Reshaping a minibinder for a bacterial carrier domain

The target is a carrier domain-containing protein from bacteria, and the sequence shown may be just one domain of it.

Target sequence: MTDTNYRQDIRSFLENFIGEEDFADEDDIFELGLVSSLMAMQLVLYVEKTLAIRVESEDLDLDNFRSIARMDTFMRARSVSANG

The starting design is a 92-residue minibinder with three helices.

Starting sequence: NNGSEIVKRKKEDLLRGMSSLRRKLRSIISKSSNPDLIQFASGQLAELDKQYPKAASIEPKAENEEEVDSYAKKMKFAGGLLDREIKALEAS

Co-folded model of the target and the binder:
Amino acid sequence: MTDTNYRQDIRSFLENFIGEEDFADEDDIFELGLVSSLMAMQLVLYVEKTLAIRVESEDLDLDNFRSIARMDTFMRARSVSANG
Amino acid sequence: NNGSEIVKRKKEDLLRGMSSLRRKLRSIISKSSNPDLIQFASGQLAELDKQYPKAASIEPKAENEEEVDSYAKKMKFAGGLLDREIKALEAS
């Protein structure tokens, strides 16, 4: 049984941010040009707000935010601390 | 007292860095002959203008040091991505 996943939530956030675009959960949104540079702060802030956490320097890595799938993996790994 | 002064200085440094970045982006927009770089810099300037009031609104109190530090780290991360993209566009 899968735990909570964030894919639909992330997609809704991205669509409010960058508009409705046709891309898969695995697609690299930076490579596609949908998100770039300072816009990356919006992704990090979204994650921090959603999980009530801080993303530390070692986790501020483009690879964590390149796609819905990667963001979901990152967020699920960070949300597990409350459930042993 | 000392904790609040430390946070005030950190916040001032953060805002100073953001202002410096704003000036760099405006310089690109006004001086470049590369329309792709101008368009990119214009979009980044718009995003920076969304971020600046958020950073400025953080109260410079000891209890907010972590928030200021976190914001500065995120700005450093995003700024690095920005510098890399500017260089790529200048080279193309």

The site on the target includes a largely hydrophobic helical stretch from Ser37 to Glu48, the neighbouring Ser36, and a second segment from Arg54 to Phe65. None of these binders has been made or assayed; all structures and outcomes are computed.

Each mutant is built on and compared with the template, the best design so far, and its swaps are carried forward only if it comes out ahead. Residues belong to the binder unless marked as the target's.

1. What does L48V + A78S do? Leu48 in helix 2 packs against target Leu38, and Ala78 in helix 3 against target Leu38 and Met41. Prediction: the mutant ranks far lower, and the starting design remains the template. No reliable binding pose emerges. A shorter side chain and a new hydroxyl may both suit this greasy patch poorly.

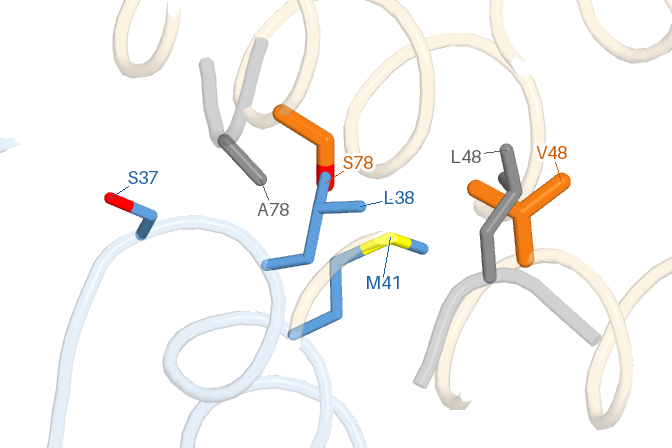
A78S and L48V overlaid on the template's pose near target Ser37, Leu38 and Met41, with old side chains gray, new ones orange and target residues blue. Each close-up shows one of several predicted models, with close polar atoms joined by dashes; the text counts only contacts that most of the models share.

2. How does Y71L + L82V fare? Both sit in helix 3, Tyr71 against target Met41 and Leu82 against target Ser37 and Leu38. Prediction: computed binding goes down sharply. The mutant's placement is uncertain. Both replacements are smaller and could leave gaps, though neither is tested alone.

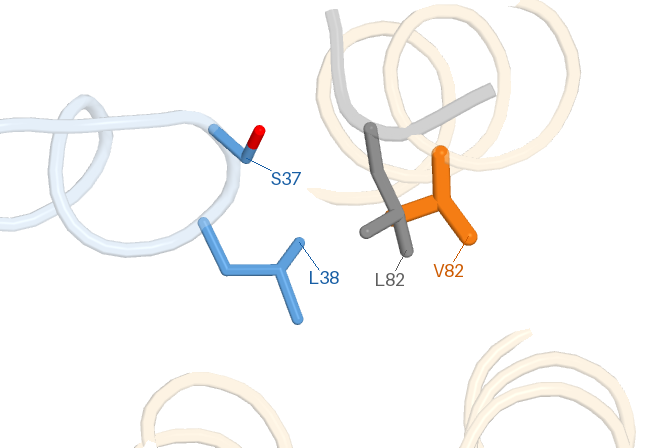
L82V overlaid on the template's pose, with target Ser37 and Leu38.

3. What follows from F40L + L48I + K54V? In helix 2, Phe40 rests on target Ser37, Leu48 rests on target Leu38, and Lys54 grazes target Gln42. Prediction: this mutant is far inferior by the score. Leu40 and Val54 make no lasting contact, and Ile48 only brushes target Leu38. The lost packing probably outweighs a new hydrogen bond from Glu85 to target Ser37.

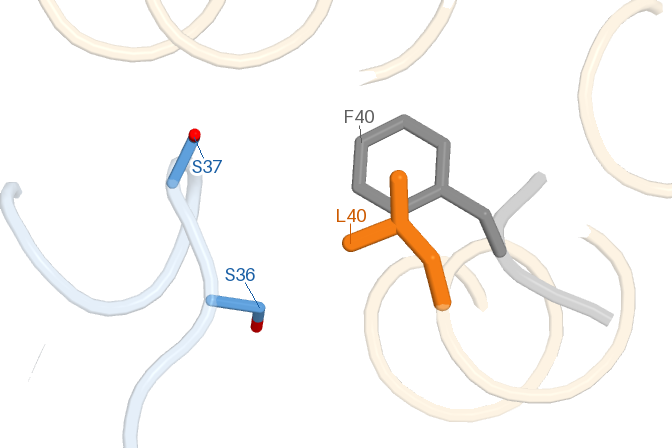
F40L beside target Ser36 and Ser37.

4. What is the effect of E47L + L81G? Glu47 in helix 2 lies against target Leu38, Met39 and Gln42, hydrogen bonding to the last. Leu81 in helix 3 meets target Ser37 and Leu62. Prediction: predicted affinity falls steeply. No dependable pose is found. Leucine cannot make that hydrogen bond, while glycine removes a packing side chain and may loosen the helix.

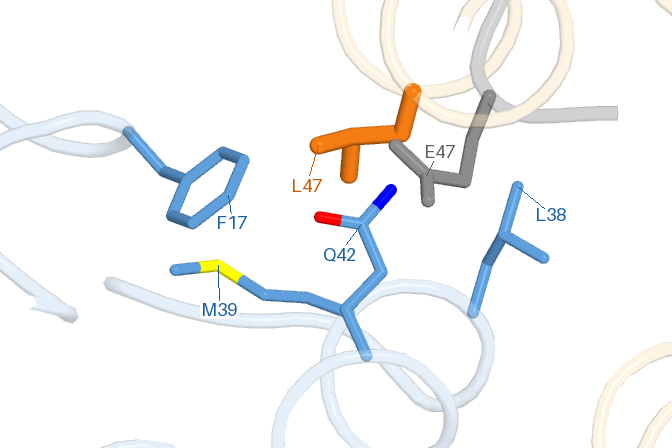
E47L with target Leu38, Met39 and Gln42.

5. What about E47D + L81I + E85F? Glu47 and Leu81 have the contacts just described, and Glu85 in helix 3 skims target Ser37. Prediction: the mutant comes out far behind. Its pose is unresolved. Aspartate keeps the charge and isoleucine the hydrophobicity, so reach and shape may matter, although the bulky Phe85 could also be responsible.

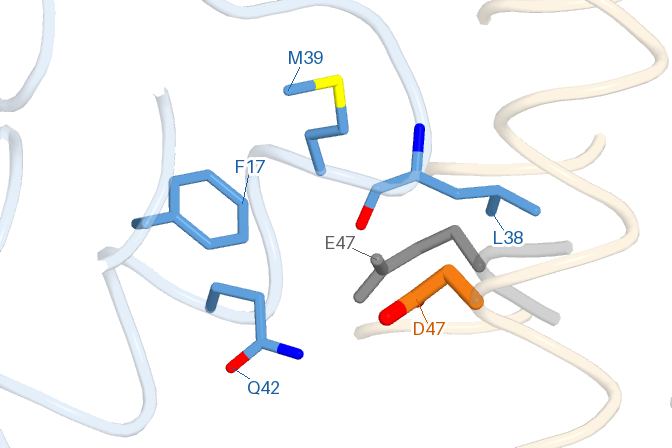
E47D overlaid on the template's pose, with target Leu38, Met39 and Gln42.

6. Where does Q44N + K73R + M75F rank? Gln44 in helix 2 hydrogen bonds to target Ser36 and to the backbone of target Leu38, which it also packs against. In helix 3, Lys73 forms a salt bridge with target Glu56, and Met75 touches target Met41. Prediction: it ranks higher and becomes the template. Asn44 bonds to the backbone of both target Ser37 and Leu38, and Phe75 stays on target Met41. Arg73 gives up the salt bridge and lies against target Arg54 despite their like charges. Phe77 adds target Ala40 and Phe65, while Phe40, Glu47 and Lys74 each lose a packing contact. The backbone bonds and the fuller burial of Phe77 may explain the gain, but no single swap can take the credit.

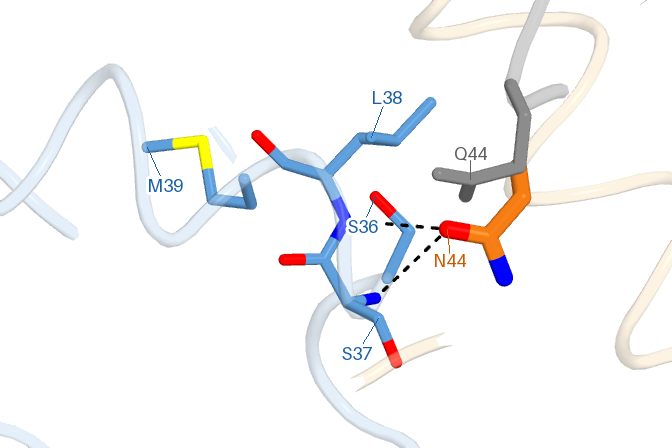
Q44N with target Ser36, Ser37, Leu38 and Met39.

7. How does G43R + E47A + L81F compare? Gly43 in helix 2 is just within reach of target Ser36. Glu47 now lies against target Leu38 and Met39, and Leu81 against target Leu62. Prediction: computed binding drops a long way. The mutant has no convincing pose. Alanine may leave a gap at 47, while the two larger side chains may crowd the interface.

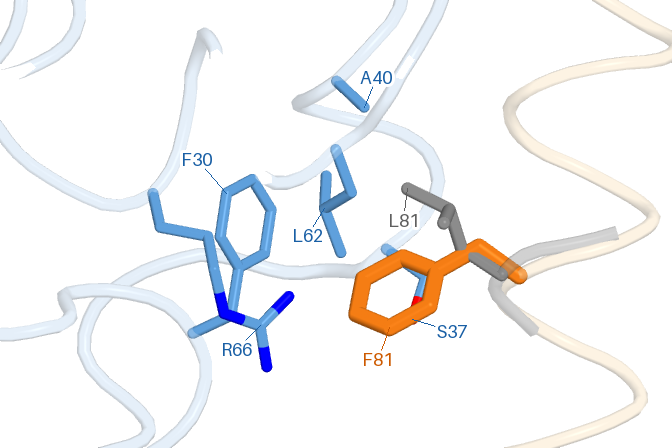
L81F among target Phe30, Ser37, Ala40 and Leu62.

8. What happens with F40L + R73K + F75M? Phe40 grazes target Ser37, Arg73 leans on target Arg54, and Phe75 on target Met41. Prediction: the mutant is inferior by the score, so Arg73 and Phe75 stay. Leu40 still grazes target Ser37, Lys73 only brushes target Glu56, Ser57 and Leu60, and Met75 meets target Leu38 and Met41. Ser70, Lys74 and Glu85 gain contacts, but Phe77 loses target Phe65, which may be the cost. Asn44 is still present, so it does not secure the template's rank by itself.

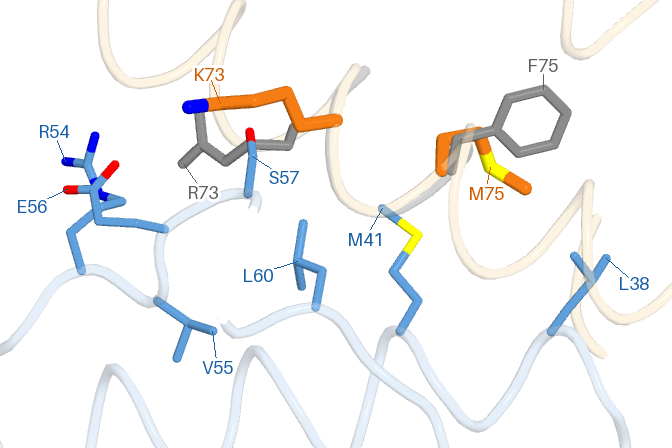
R73K and F75M with target Leu38, Met41, Arg54, Glu56, Ser57 and Leu60.

9. What does L21F + G79L bring? Leu21 reaches from helix 1 to pack against target Leu38, which Gly79 in helix 3 only skims. Prediction: it ranks much lower. Neither new side chain holds a target contact, and Asn44, Arg73 and Phe77 lose packing against target Leu38, Arg54 and Phe65, respectively. The added bulk may shift the helices out of position.

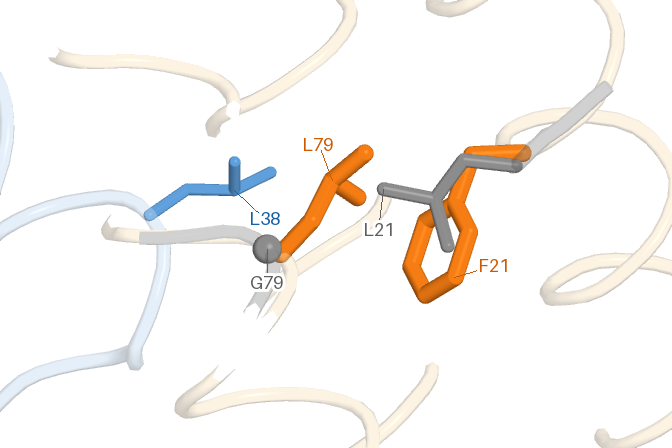
L21F and G79L near target Leu38.

10. How does K50M + A78Q turn out? Lys50 in helix 2 has no regular target contact, whereas Ala78 sits against target Leu38 and Met41. Prediction: there is a large fall in predicted affinity. No trustworthy pose results. Like the earlier serine, glutamine brings a larger, polar group into a hydrophobic spot, making position 78 the likelier cause.

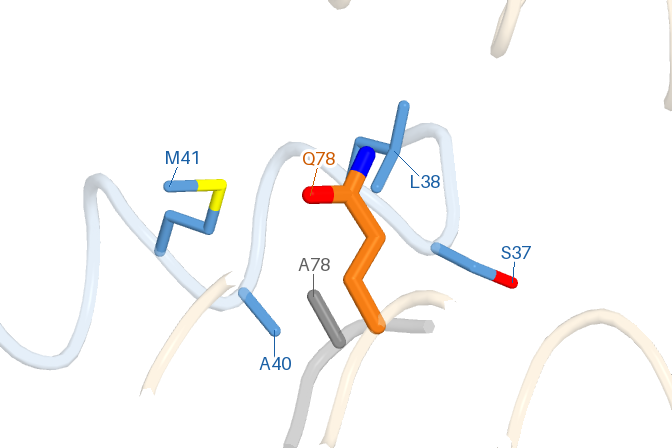
A78Q overlaid on the template's pose, with target Ser37, Leu38, Ala40 and Met41.

11. What comes of E47D + F75I? Glu47 lies along target Leu38 and Met39, and Phe75 touches target Met41. Prediction: the mutant finishes far behind the template. Asp47 keeps target Leu38 and hydrogen bonds to target Ser36, but lets go of target Met39. Ile75 still meets target Met41. However, Leu21 and Leu82 lose target Leu38, and Ala78 loses target Met41, suggesting that the smaller side chains unsettle the surrounding packing.

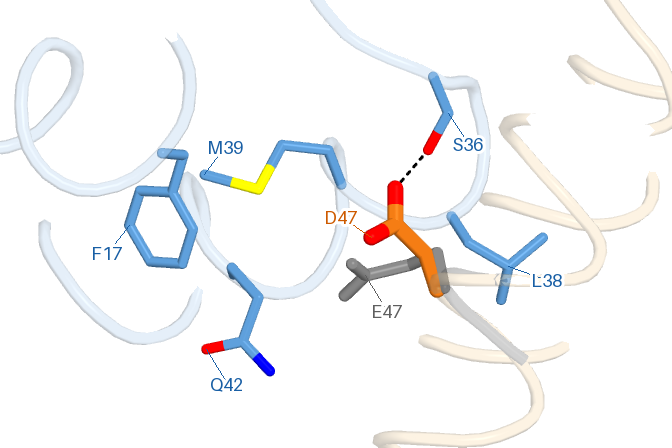
E47D with target Ser36, Leu38, Met39 and Gln42.

12. What does Y71M + K74R change? Tyr71 rests on target Met41. Lys74, one turn along helix 3, stretches over target Met41, Val44 and Leu45 and forms a salt bridge with target Glu48. Prediction: computed binding goes up, and this mutant is the new template. Arg74 keeps the three hydrophobic contacts and hydrogen bonds to the backbone of target Met41. Target Glu48 now pairs with Arg73 and hydrogen bonds to Ser70. This polar network plausibly outweighs Met71 merely brushing target Met41 and Ala78 losing it, though the two swaps are not separated.

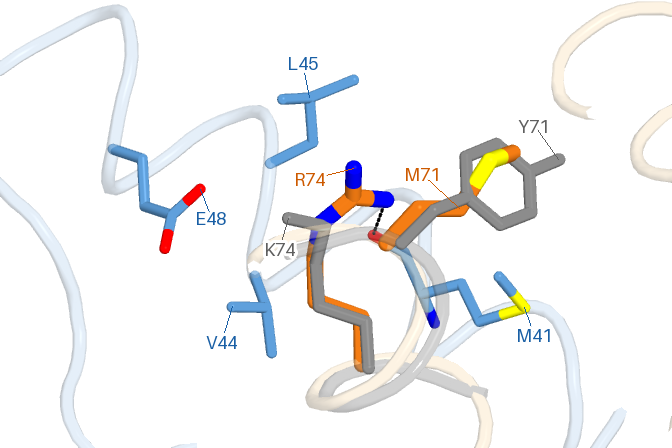
K74R and Y71M with target Met41, Val44, Leu45 and Glu48.

13. What is the result of R16S + E90K? Neither Arg16 in helix 1 nor Glu90 in helix 3 has a steady hold on the target. Prediction: the rank is about the same, and the template is kept. The new residues also stay clear of the target, probably why the altered charges matter little.

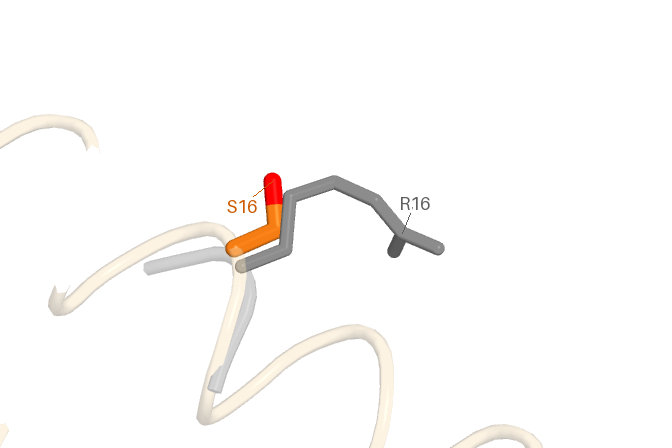
R16S, with no target residue close enough to draw.

14. How does L21R + F77M + L81Y perform? Leu21 touches target Leu38, and Leu81 target Leu62. Phe77 nestles among target Ala40, Val44, Leu60, Asp61, Leu62 and Phe65. Prediction: predicted affinity falls heavily. Arg21 has no stable contact, and Met77 retains only target Ala40 and Leu60. Tyr81 reaches target Phe30 and Ser37 as well as Leu62, but this apparently cannot make up for the hydrophobic packing lost.

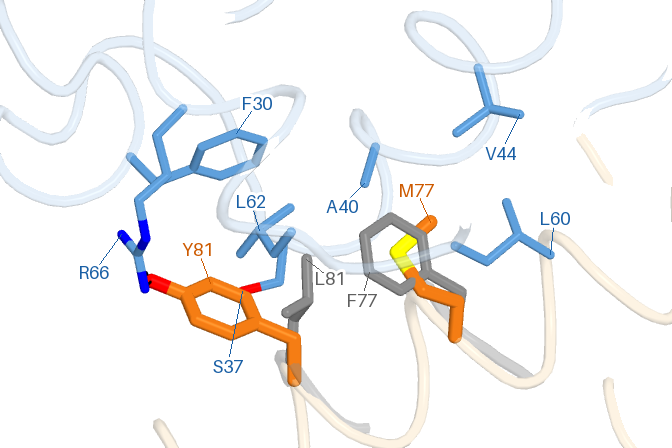
F77M and L81Y with target Phe30, Ser37, Ala40, Val44, Leu60 and Leu62.

15. Where does S4A + G43I + E90K land? Ser4 in helix 1 and Glu90 lack regular target contacts, and Gly43 skims target Ser36. Prediction: it is roughly level with the template and is not kept. Ala4 and Lys90 stay out of the interface, and Ile43 only skims target Ser36. Position 43 seems to have room for more than glycine.

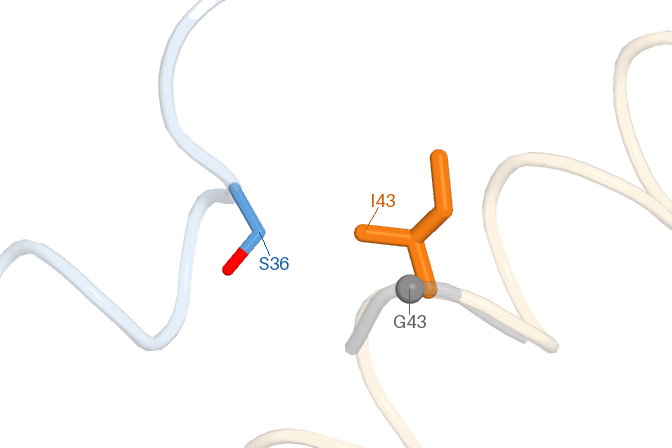
G43I beside target Ser36.

16. What about G17S + S33K + D83M? Gly17 in helix 1, Ser33 in a loop and Asp83 in helix 3 all lack lasting target contacts. Prediction: computed binding is essentially unchanged, so the template stands. The replacements make no steady contacts either, which likely explains the tolerance.

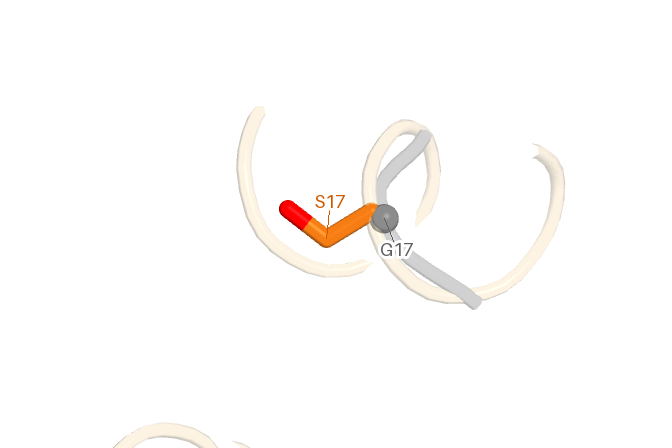
G17S, with no target residue near enough to show.

17. What does E47K + L81I + L82P do? Glu47 lies against target Leu38 and Met39 and again hydrogen bonds to target Gln42. Leu81 meets target Leu62, and Leu82 target Leu38. Prediction: the mutant ranks far lower. No pose can be assigned with confidence. Proline may kink helix 3, while the charge reversal at 47 and the altered branching at 81 could disturb the fit further.

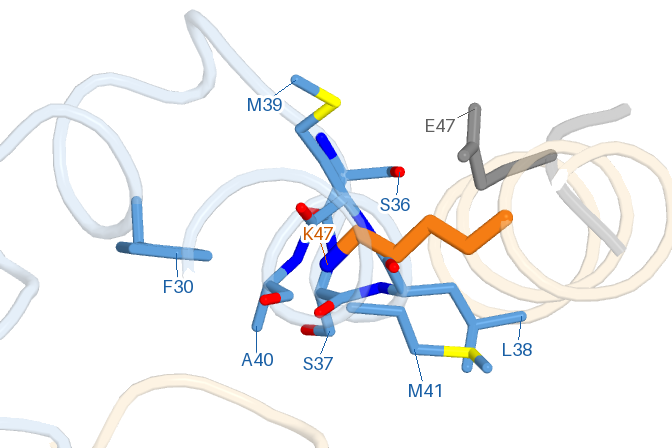
E47K overlaid on the template's pose, with target Ser36, Ser37, Leu38 and Met39.

18. How does R16S + G17S + S33K fare? Arg16, Gly17 and Ser33 make no persistent target contact. Prediction: mutant and template are about even by the score, and the swaps are dropped. The new side chains remain off the interface. Phe75 picks up target Leu38, with no evident benefit.

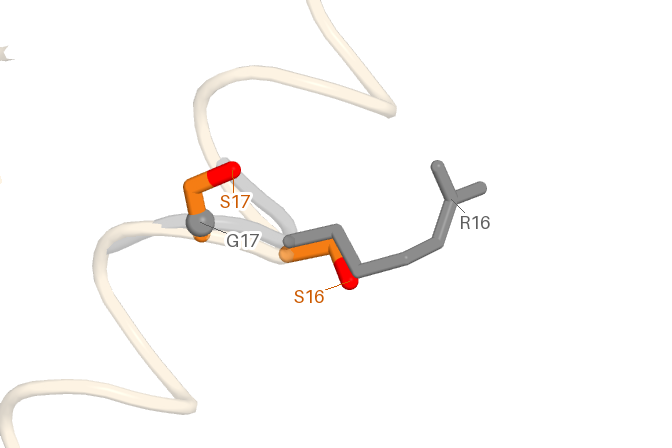
R16S and G17S, with no target residue close enough to appear.

The best design overall is mutant 12, which carries Q44N + Y71M + K73R + K74R + M75F. It ranks far higher than the starting design, and its interface is predicted with confidence.

Final sequence: NNGSEIVKRKKEDLLRGMSSLRRKLRSIISKSSNPDLIQFASGNLAELDKQYPKAASIEPKAENEEEVDSMARRFKFAGGLLDREIKALEAS

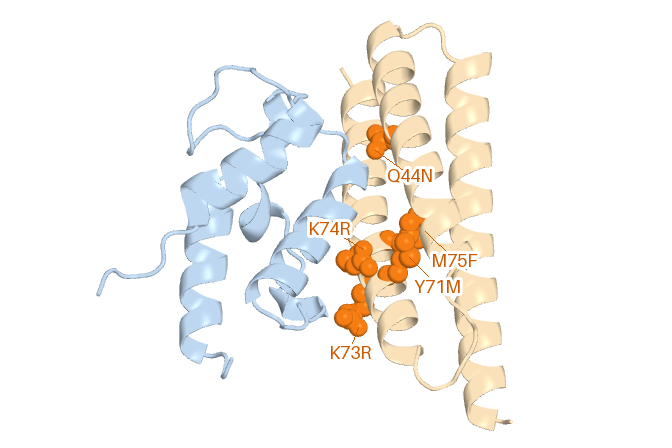
The final complex, with the target pale blue, the binder pale orange and side chains that differ from the start as orange spheres.

What does this target want from a binder? The predictions favor a close hydrophobic fit around target Leu38, supplied by Leu21, Leu48, Leu82 and a small Ala78. They also favor an aromatic Phe77 among target Ala40, Val44, Leu60, Leu62 and Phe65, with Leu81 beside it on target Leu62 and Phe75 on target Met41.

The favored polar residues combine packing with bonding. Asn44 holds the backbone of target Ser37 and Leu38, and Glu47 extends over target Leu38 and Met39 to target Gln42. Arg74 covers target Met41, Val44 and Leu45 while bonding to the backbone, and Arg73 joins Ser70 at target Glu48.

The predictions argue against polar groups at 78, proline or glycine among the contacts of helix 3, and even conservative replacements for Glu47 or the interface leucines. These swaps were always made in combination, so their individual effects remain inferences. Changes at the non-contacting positions 4, 16, 17, 33, 83 and 90 leave computed binding much as it was.